Researcher: The target is a CARD domain-containing protein from Darwinula stevensoni: MERMLSWDRIRRNRLKLRDHFHLNPNDLQRSLRDRNVITVMEDRHISMMPYLREQFEELFDILFLRNPQECIPKFYEALEDMERKDIRDFLQGVKGPSDDNPDAQF

The starting design is an 88-residue minibinder: ERERRRRENRTLRRILSFYLRFYRELLKNDEEGIKEFYVELKREYKRILDPERYRRFLRILNSLLSDFSSSSEDERRRRRRRRRRRSR

Predicted structure:
Amino acid sequence: MERMLSWDRIRRNRLKLRDHFHLNPNDLQRSLRDRNVITVMEDRHISMMPYLREQFEELFDILFLRNPQECIPKFYEALEDMERKDIRDFLQGVKGPSDDNPDAQF
Amino acid sequence: ERERRRRENRTLRRILSFYLRFYRELLKNDEEGIKEFYVELKREYKRILDPERYRRFLRILNSLLSDFSSSSEDERRRRRRRRRRRSR
Repeated sequence: MERMLSWDRIRRNRLKLRDHFHLNPNDLQRSLRDRNVITVMEDRHISMMPYLREQFEELFDILFLRNPQECIPKFYEALEDMERKDIRDFLQGVKGPSDDNPDAQF
Repeated sequence: ERERRRRENRTLRRILSFYLRFYRELLKNDEEGIKEFYVELKREYKRILDPERYRRFLRILNSLLSDFSSSSEDERRRRRRRRRRRSR
């Protein structure tokens, strides 16, 4: 019975989120804190790390500790608040590799 | 999966080490604050972690706290050894 949400799709694509989509870790961090996905002290810990790449990696390592059923929806809500539906669509609508979408049937 | 669990445990250890480093220094003379800190820390992580990860969190927390306790016991053992030698 595999109807449960899992971080696996987000985890597999973490580097694309950073390198291709240029997801800003500080904006995401703020939105996740507002949604109580990360704690105040976790937020402080991440913010004190010296490099943005380390902050990105730590933020996602912390996120993946969370209950997926509760927190994956909040992650997608955070992306929508950041106006990053492009990332949400990628994670939810694309099975993986090729992204040459013929749905551009305008 | 084993590597994913190890990575998670290292992340938990980094977070807990951060908590302990700041709060033990800040609260070293505040027994009431220290008690409240541990209660709140455990309560917060019980809510945000599933039960299996919460057990690992507790294990890592207890390990970190035991390291501090062991250092104090070692100092007390060294003091006891000095007493025995000075009694000659």

Where do they meet?

Modeller: The structures and outcomes here are all predicted, and none is measured. The binder's first helix lies across a mostly helical site, including the target's acidic Glu42, Glu58 and Asp61 and nonpolar Met41, Ile62 and Leu65. Its second helix reaches target loop residues Thr39 and Arg66.

Researcher: The starting design is our template, the best so far. The first trial changes binder Arg14 to Met and Ile15 to Met. The arginine forms salt bridges with target Glu58 and Asp61, while the isoleucine touches target Glu42 and Ile62. What happens?

Modeller: The pair is predicted to impair binding severely. No reliable bound arrangement emerges. Losing charge pairing and a branched side chain could both matter.

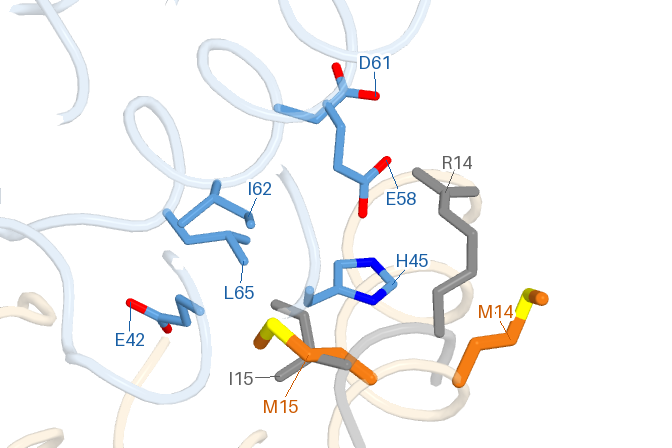
Binder Arg14 to Met and Ile15 to Met, old side chains gray and new orange, with target residues including Glu42, Glu58, Asp61 and Ile62 in blue. The close-ups each come from a single predicted structure, whose polar contacts are dashed; the text counts only contacts that most of the models share.

Researcher: What about binder Glu44 to Asp and Ile48 to Thr? The originals rest against target Thr39 and Arg66, respectively.

Modeller: Predicted binding is greatly impaired. Both replacements keep those partners, but binder Thr11, Ile15 and Phe18 lose some packing. The smaller side chains may shift how the binder sits.

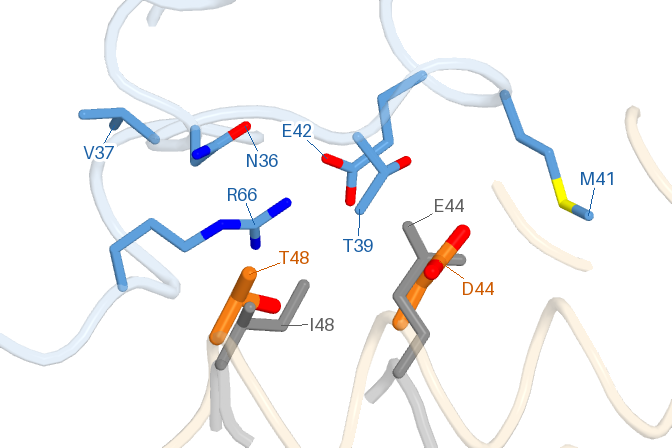
Binder Glu44 to Asp and Ile48 to Thr, with target Thr39 and Arg66.

Researcher: Binder Arg7 pairs with target Asp61, close to the target's like-charged Arg14, and binder Leu12 touches target Leu65. How do Arg7 to Tyr and Leu12 to Val fare?

Modeller: They are predicted to impair binding. Tyrosine hydrogen-bonds to target Asp61, and valine still reaches target Leu65. A neutral hydrogen bond may not replace a salt bridge, though valine could also be responsible.

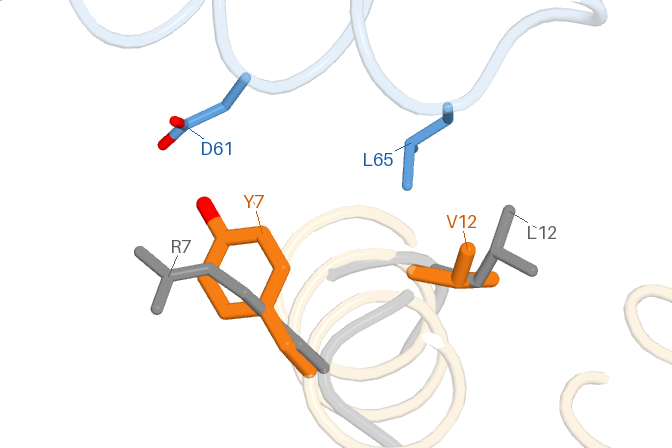
Binder Arg7 to Tyr and Leu12 to Val, with target Asp61 and Leu65, the old binder overlaid on the new pose.

Researcher: And binder Glu8 to Met with Phe18 to Trp? The glutamate touches target Leu65, and the phenylalanine lies against target Met41, Arg44, His45 and Met48.

Modeller: These mutations sharply impair modelled binding. Methionine keeps the contact, but tryptophan retains only target His45, and binder Arg7 loses its salt bridge. The larger ring may fit this patch poorly.

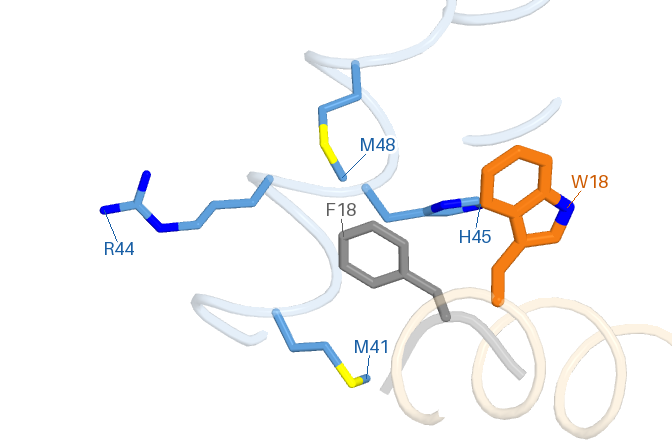
Binder Phe18 to Trp, with target Met41, Arg44, His45 and Met48.

Researcher: Take binder Arg14 to Leu and Glu44 to Leu. The arginine bridges to target Glu58 and Asp61, and the glutamate meets target Thr39.

Modeller: Binding is predicted to be heavily impaired, and the binder's placement becomes uncertain. Leucine, like methionine, cannot pair with acids, which suggests binder Arg14's charge matters, although neither trial isolates it.

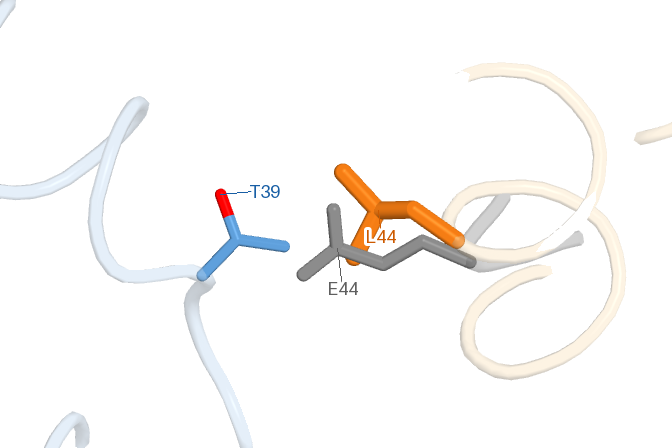
Binder Glu44 to Leu, with target Thr39, the variant overlaid on the template's pose.

Researcher: What of binder Arg7 to Phe with Leu12 to Val, where the originals contact target Asp61 and Leu65, respectively?

Modeller: This is expected to impair binding. Phenylalanine finds no lasting partner, while valine stays on target Leu65. Both aromatic replacements remove the salt bridge, but both come with valine, so the cause remains unresolved.

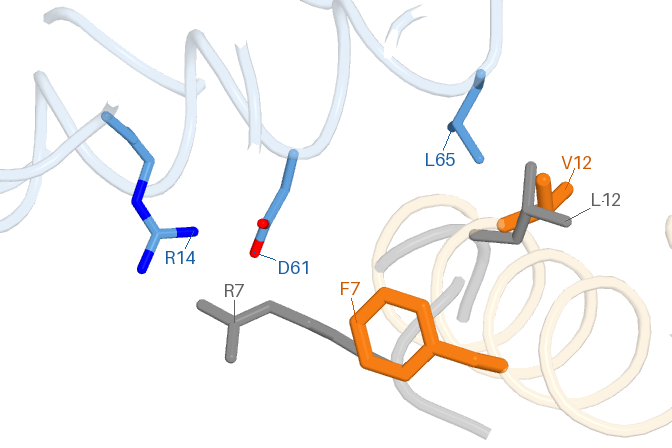
Binder Arg7 to Phe and Leu12 to Val, with target Arg14, Asp61 and Leu65.

Researcher: Binder Thr11 sits against target Asp61 and Ile62, and binder Tyr23 against target Met41. What follows from Thr11 to Arg and Tyr23 to Leu?

Modeller: The prediction is greatly impaired binding, without a dependable pose. Arginine may be too bulky here despite the nearby acid, and losing the tyrosine ring may contribute.

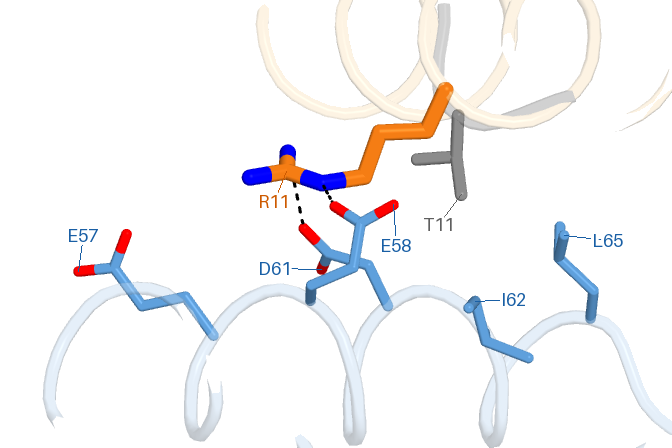
Binder Thr11 to Arg, with target Glu58, Asp61, Ile62 and Leu65.

Researcher: How about binder Ile15 to Thr alone, at the contact with target Glu42 and Ile62?

Modeller: That mutation is predicted to impair binding strongly. Threonine keeps target Glu42 but loses Ile62. Both side chains are branched, so isoleucine's greater nonpolar surface is probably what suits this spot.

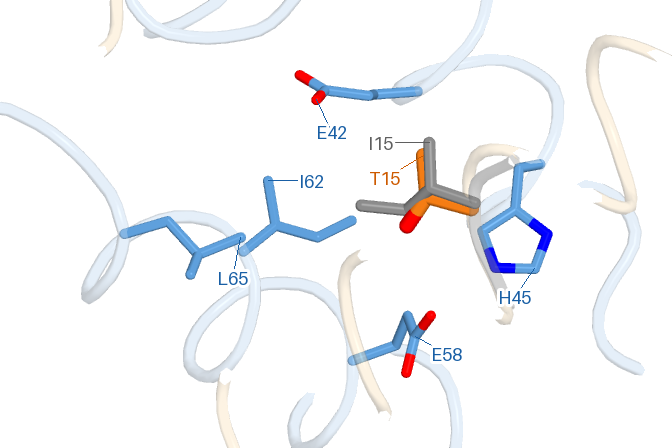
Binder Ile15 to Thr, with target Glu42, Ile62 and Leu65.

Researcher: Next come binder Phe22 to Glu and Glu32 to Ala. Neither original makes a consistent target contact.

Modeller: Together they are predicted to improve binding, and both enter the template. Binder Glu22 lies against target Met41 and forms a salt bridge with target Arg44, while binder Ala32 has no steady partner. The added charge pair is a plausible explanation, though the mutations are not separated.

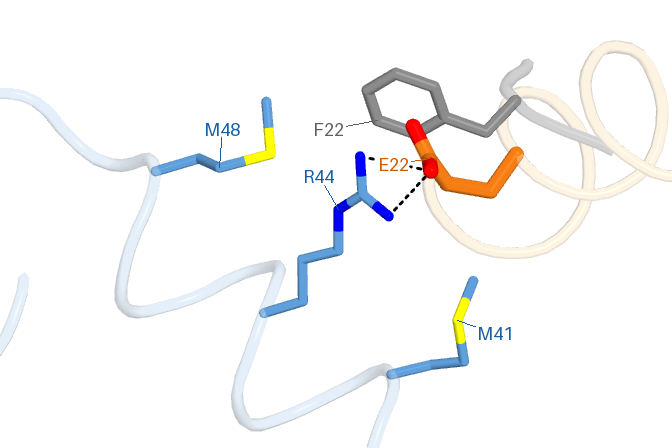
Binder Phe22 to Glu, with target Met41, Arg44 and Met48.

Researcher: What about binder Phe18 to Met and Arg53 to Lys? The ring covers target Met41, Arg44, His45 and Met48, and the arginine, in the third helix, touches target Leu65.

Modeller: Computed binding is impaired relative to the new template. Lysine preserves its contact, but methionine reaches only target Met41 and His45. As with tryptophan, coverage shrinks, suggesting that phenylalanine's shape fits better.

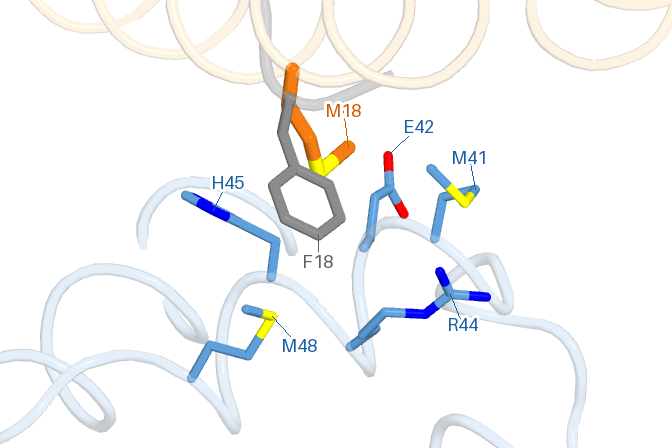
Binder Phe18 to Met, with target Met41, Arg44, His45 and Met48.

Researcher: Binder Arg47, late in the second helix, only grazes target Glu70. What does Arg47 to Pro do?

Modeller: It is predicted to improve binding and joins the template. Proline also just brushes target Glu70. Binder Arg7 is no longer close to target Arg14, possibly easing repulsion, but proline's own contacts do not explain the gain.

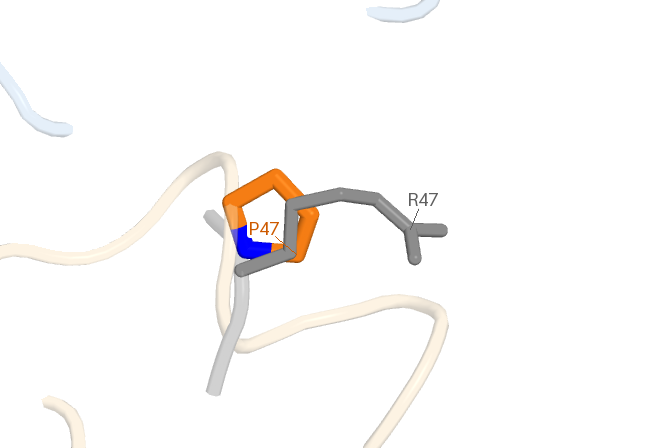
Binder Arg47 to Pro, with no target residue near enough to draw.

Researcher: In this template, binder Ile48 touches target Arg66 and Cys71, and its backbone hydrogen-bonds to that of target Asn67. And Ile48 to Leu?

Modeller: Predicted binding is about the same, so the template stays. Leucine loses target Cys71 but keeps the other interactions, which may be sufficient.

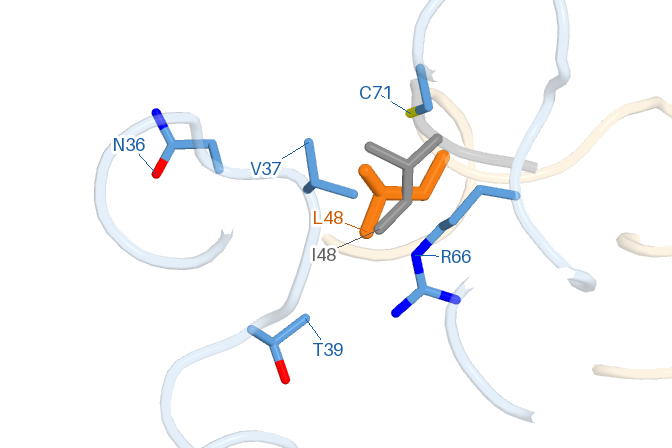
Binder Ile48 to Leu, with target Val37, Arg66 and Cys71.

Researcher: Binder Arg43, in the second helix, has no regular target partner. What about Arg43 to Lys?

Modeller: It leaves modelled binding essentially unchanged and is not kept. Lysine likewise finds no partner and preserves the charge, probably explaining the indifference.

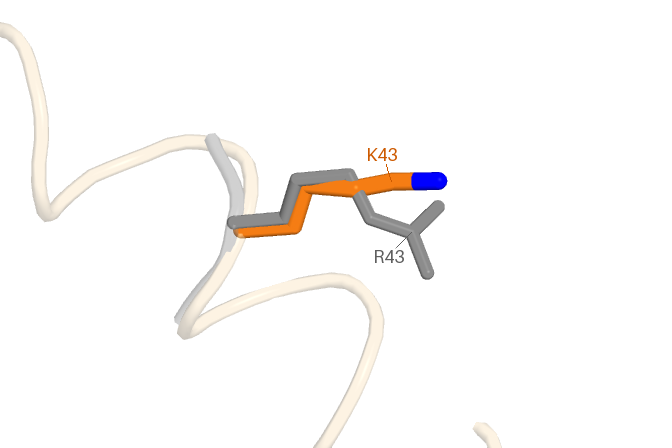
Binder Arg43 to Lys, with no target residue within drawing range.

Researcher: And binder Arg10 to Ala with Arg78 to Gln, in the first and third helices? Neither arginine steadily engages the target.

Modeller: Little change in binding is predicted, and the template stands. Neither replacement engages it either, so these charges appear dispensable to the interface.

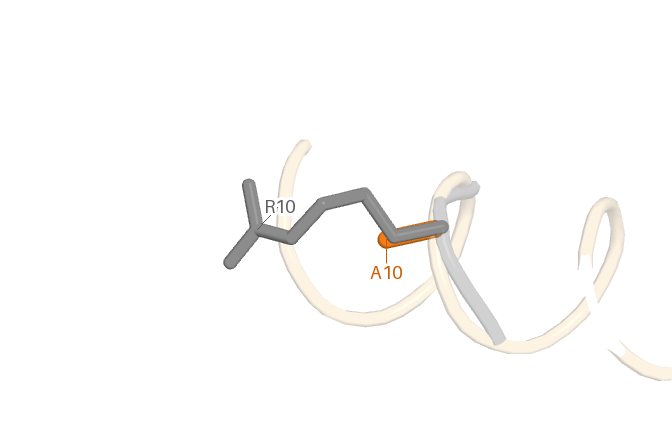
Binder Arg10 to Ala, with no target residue close enough to show.

Researcher: Suppose binder Ser17 to Ala accompanies Ile48 to Leu. The serine lacks a stable contact, while the isoleucine meets target Arg66, Asn67 and Cys71.

Modeller: Expected binding holds roughly level, and neither is adopted. Alanine gains no partner, and leucine trades target Cys71 for Val37 while keeping the rest. That position seems to accept either nonpolar shape.

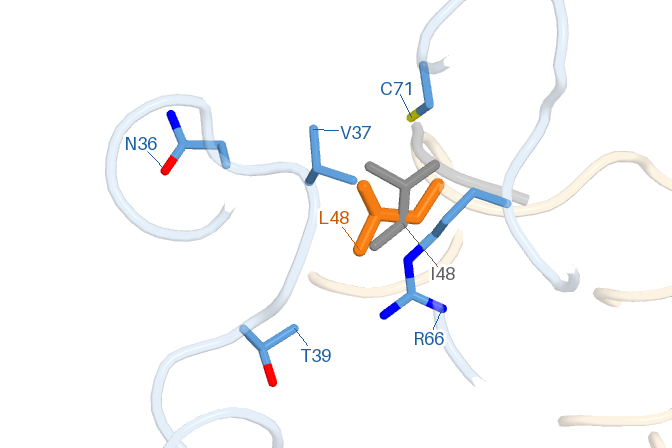
Binder Ile48 to Leu, with target Val37, Thr39, Arg66 and Cys71.

Researcher: Binder Thr11 now rests against target Asp61, Ile62 and Leu65. How does Thr11 to Tyr fare?

Modeller: It is predicted to impair binding severely. Tyrosine touches and hydrogen-bonds to target Asp61, but loses the other contacts, and binder Arg7 and Arg14 lose their salt bridges to that aspartate. As with arginine here, bulk probably disrupts a close fit.

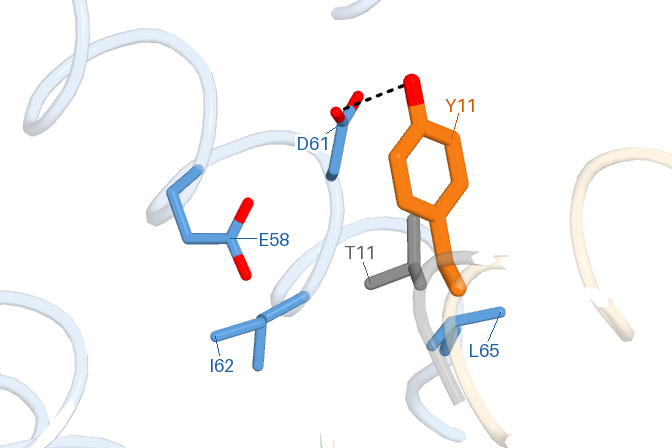
Binder Thr11 to Tyr, with target Glu58, Asp61, Ile62 and Leu65.

Researcher: Which design is best overall?

Modeller: The one carrying Phe22 to Glu, Glu32 to Ala and Arg47 to Pro, which has a confidently modelled interface and improves predicted binding over the start: ERERRRRENRTLRRILSFYLREYRELLKNDEAGIKEFYVELKREYKPILDPERYRRFLRILNSLLSDFSSSSEDERRRRRRRRRRRSR

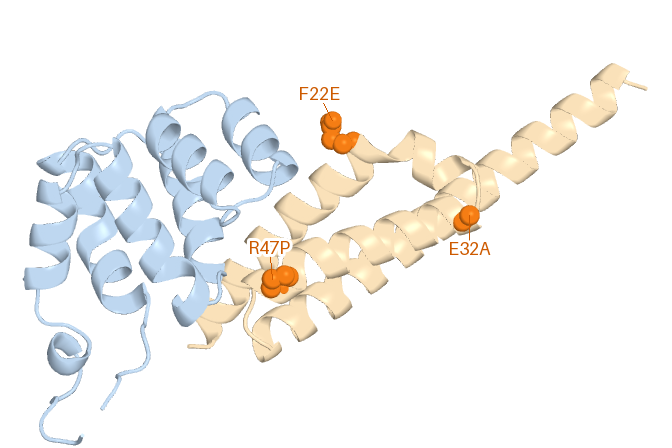
The final complex, target pale blue and binder pale orange, with side chains that differ from the start as orange spheres.

Researcher: What does this target want from a binder?

Modeller: The predictions most directly favor a compact residue at binder position 11 and nonpolar isoleucine at 15, both against target Ile62. Paired mutations suggest keeping binder Arg7 and Arg14 at the acidic patch of target Glu58 and Asp61, binder Phe18 across target Met41, Arg44, His45 and Met48, and binder Glu22 opposite target Arg44.

In the binder's second helix, they favor proline at 47 and accept isoleucine or leucine at 48, beside target Arg66. They argue against bulk at binder position 11, a smaller polar residue at 15 and, less certainly, neutralizing the salt-bridging arginines, replacing Phe18, or shrinking positions 44 and 48 together.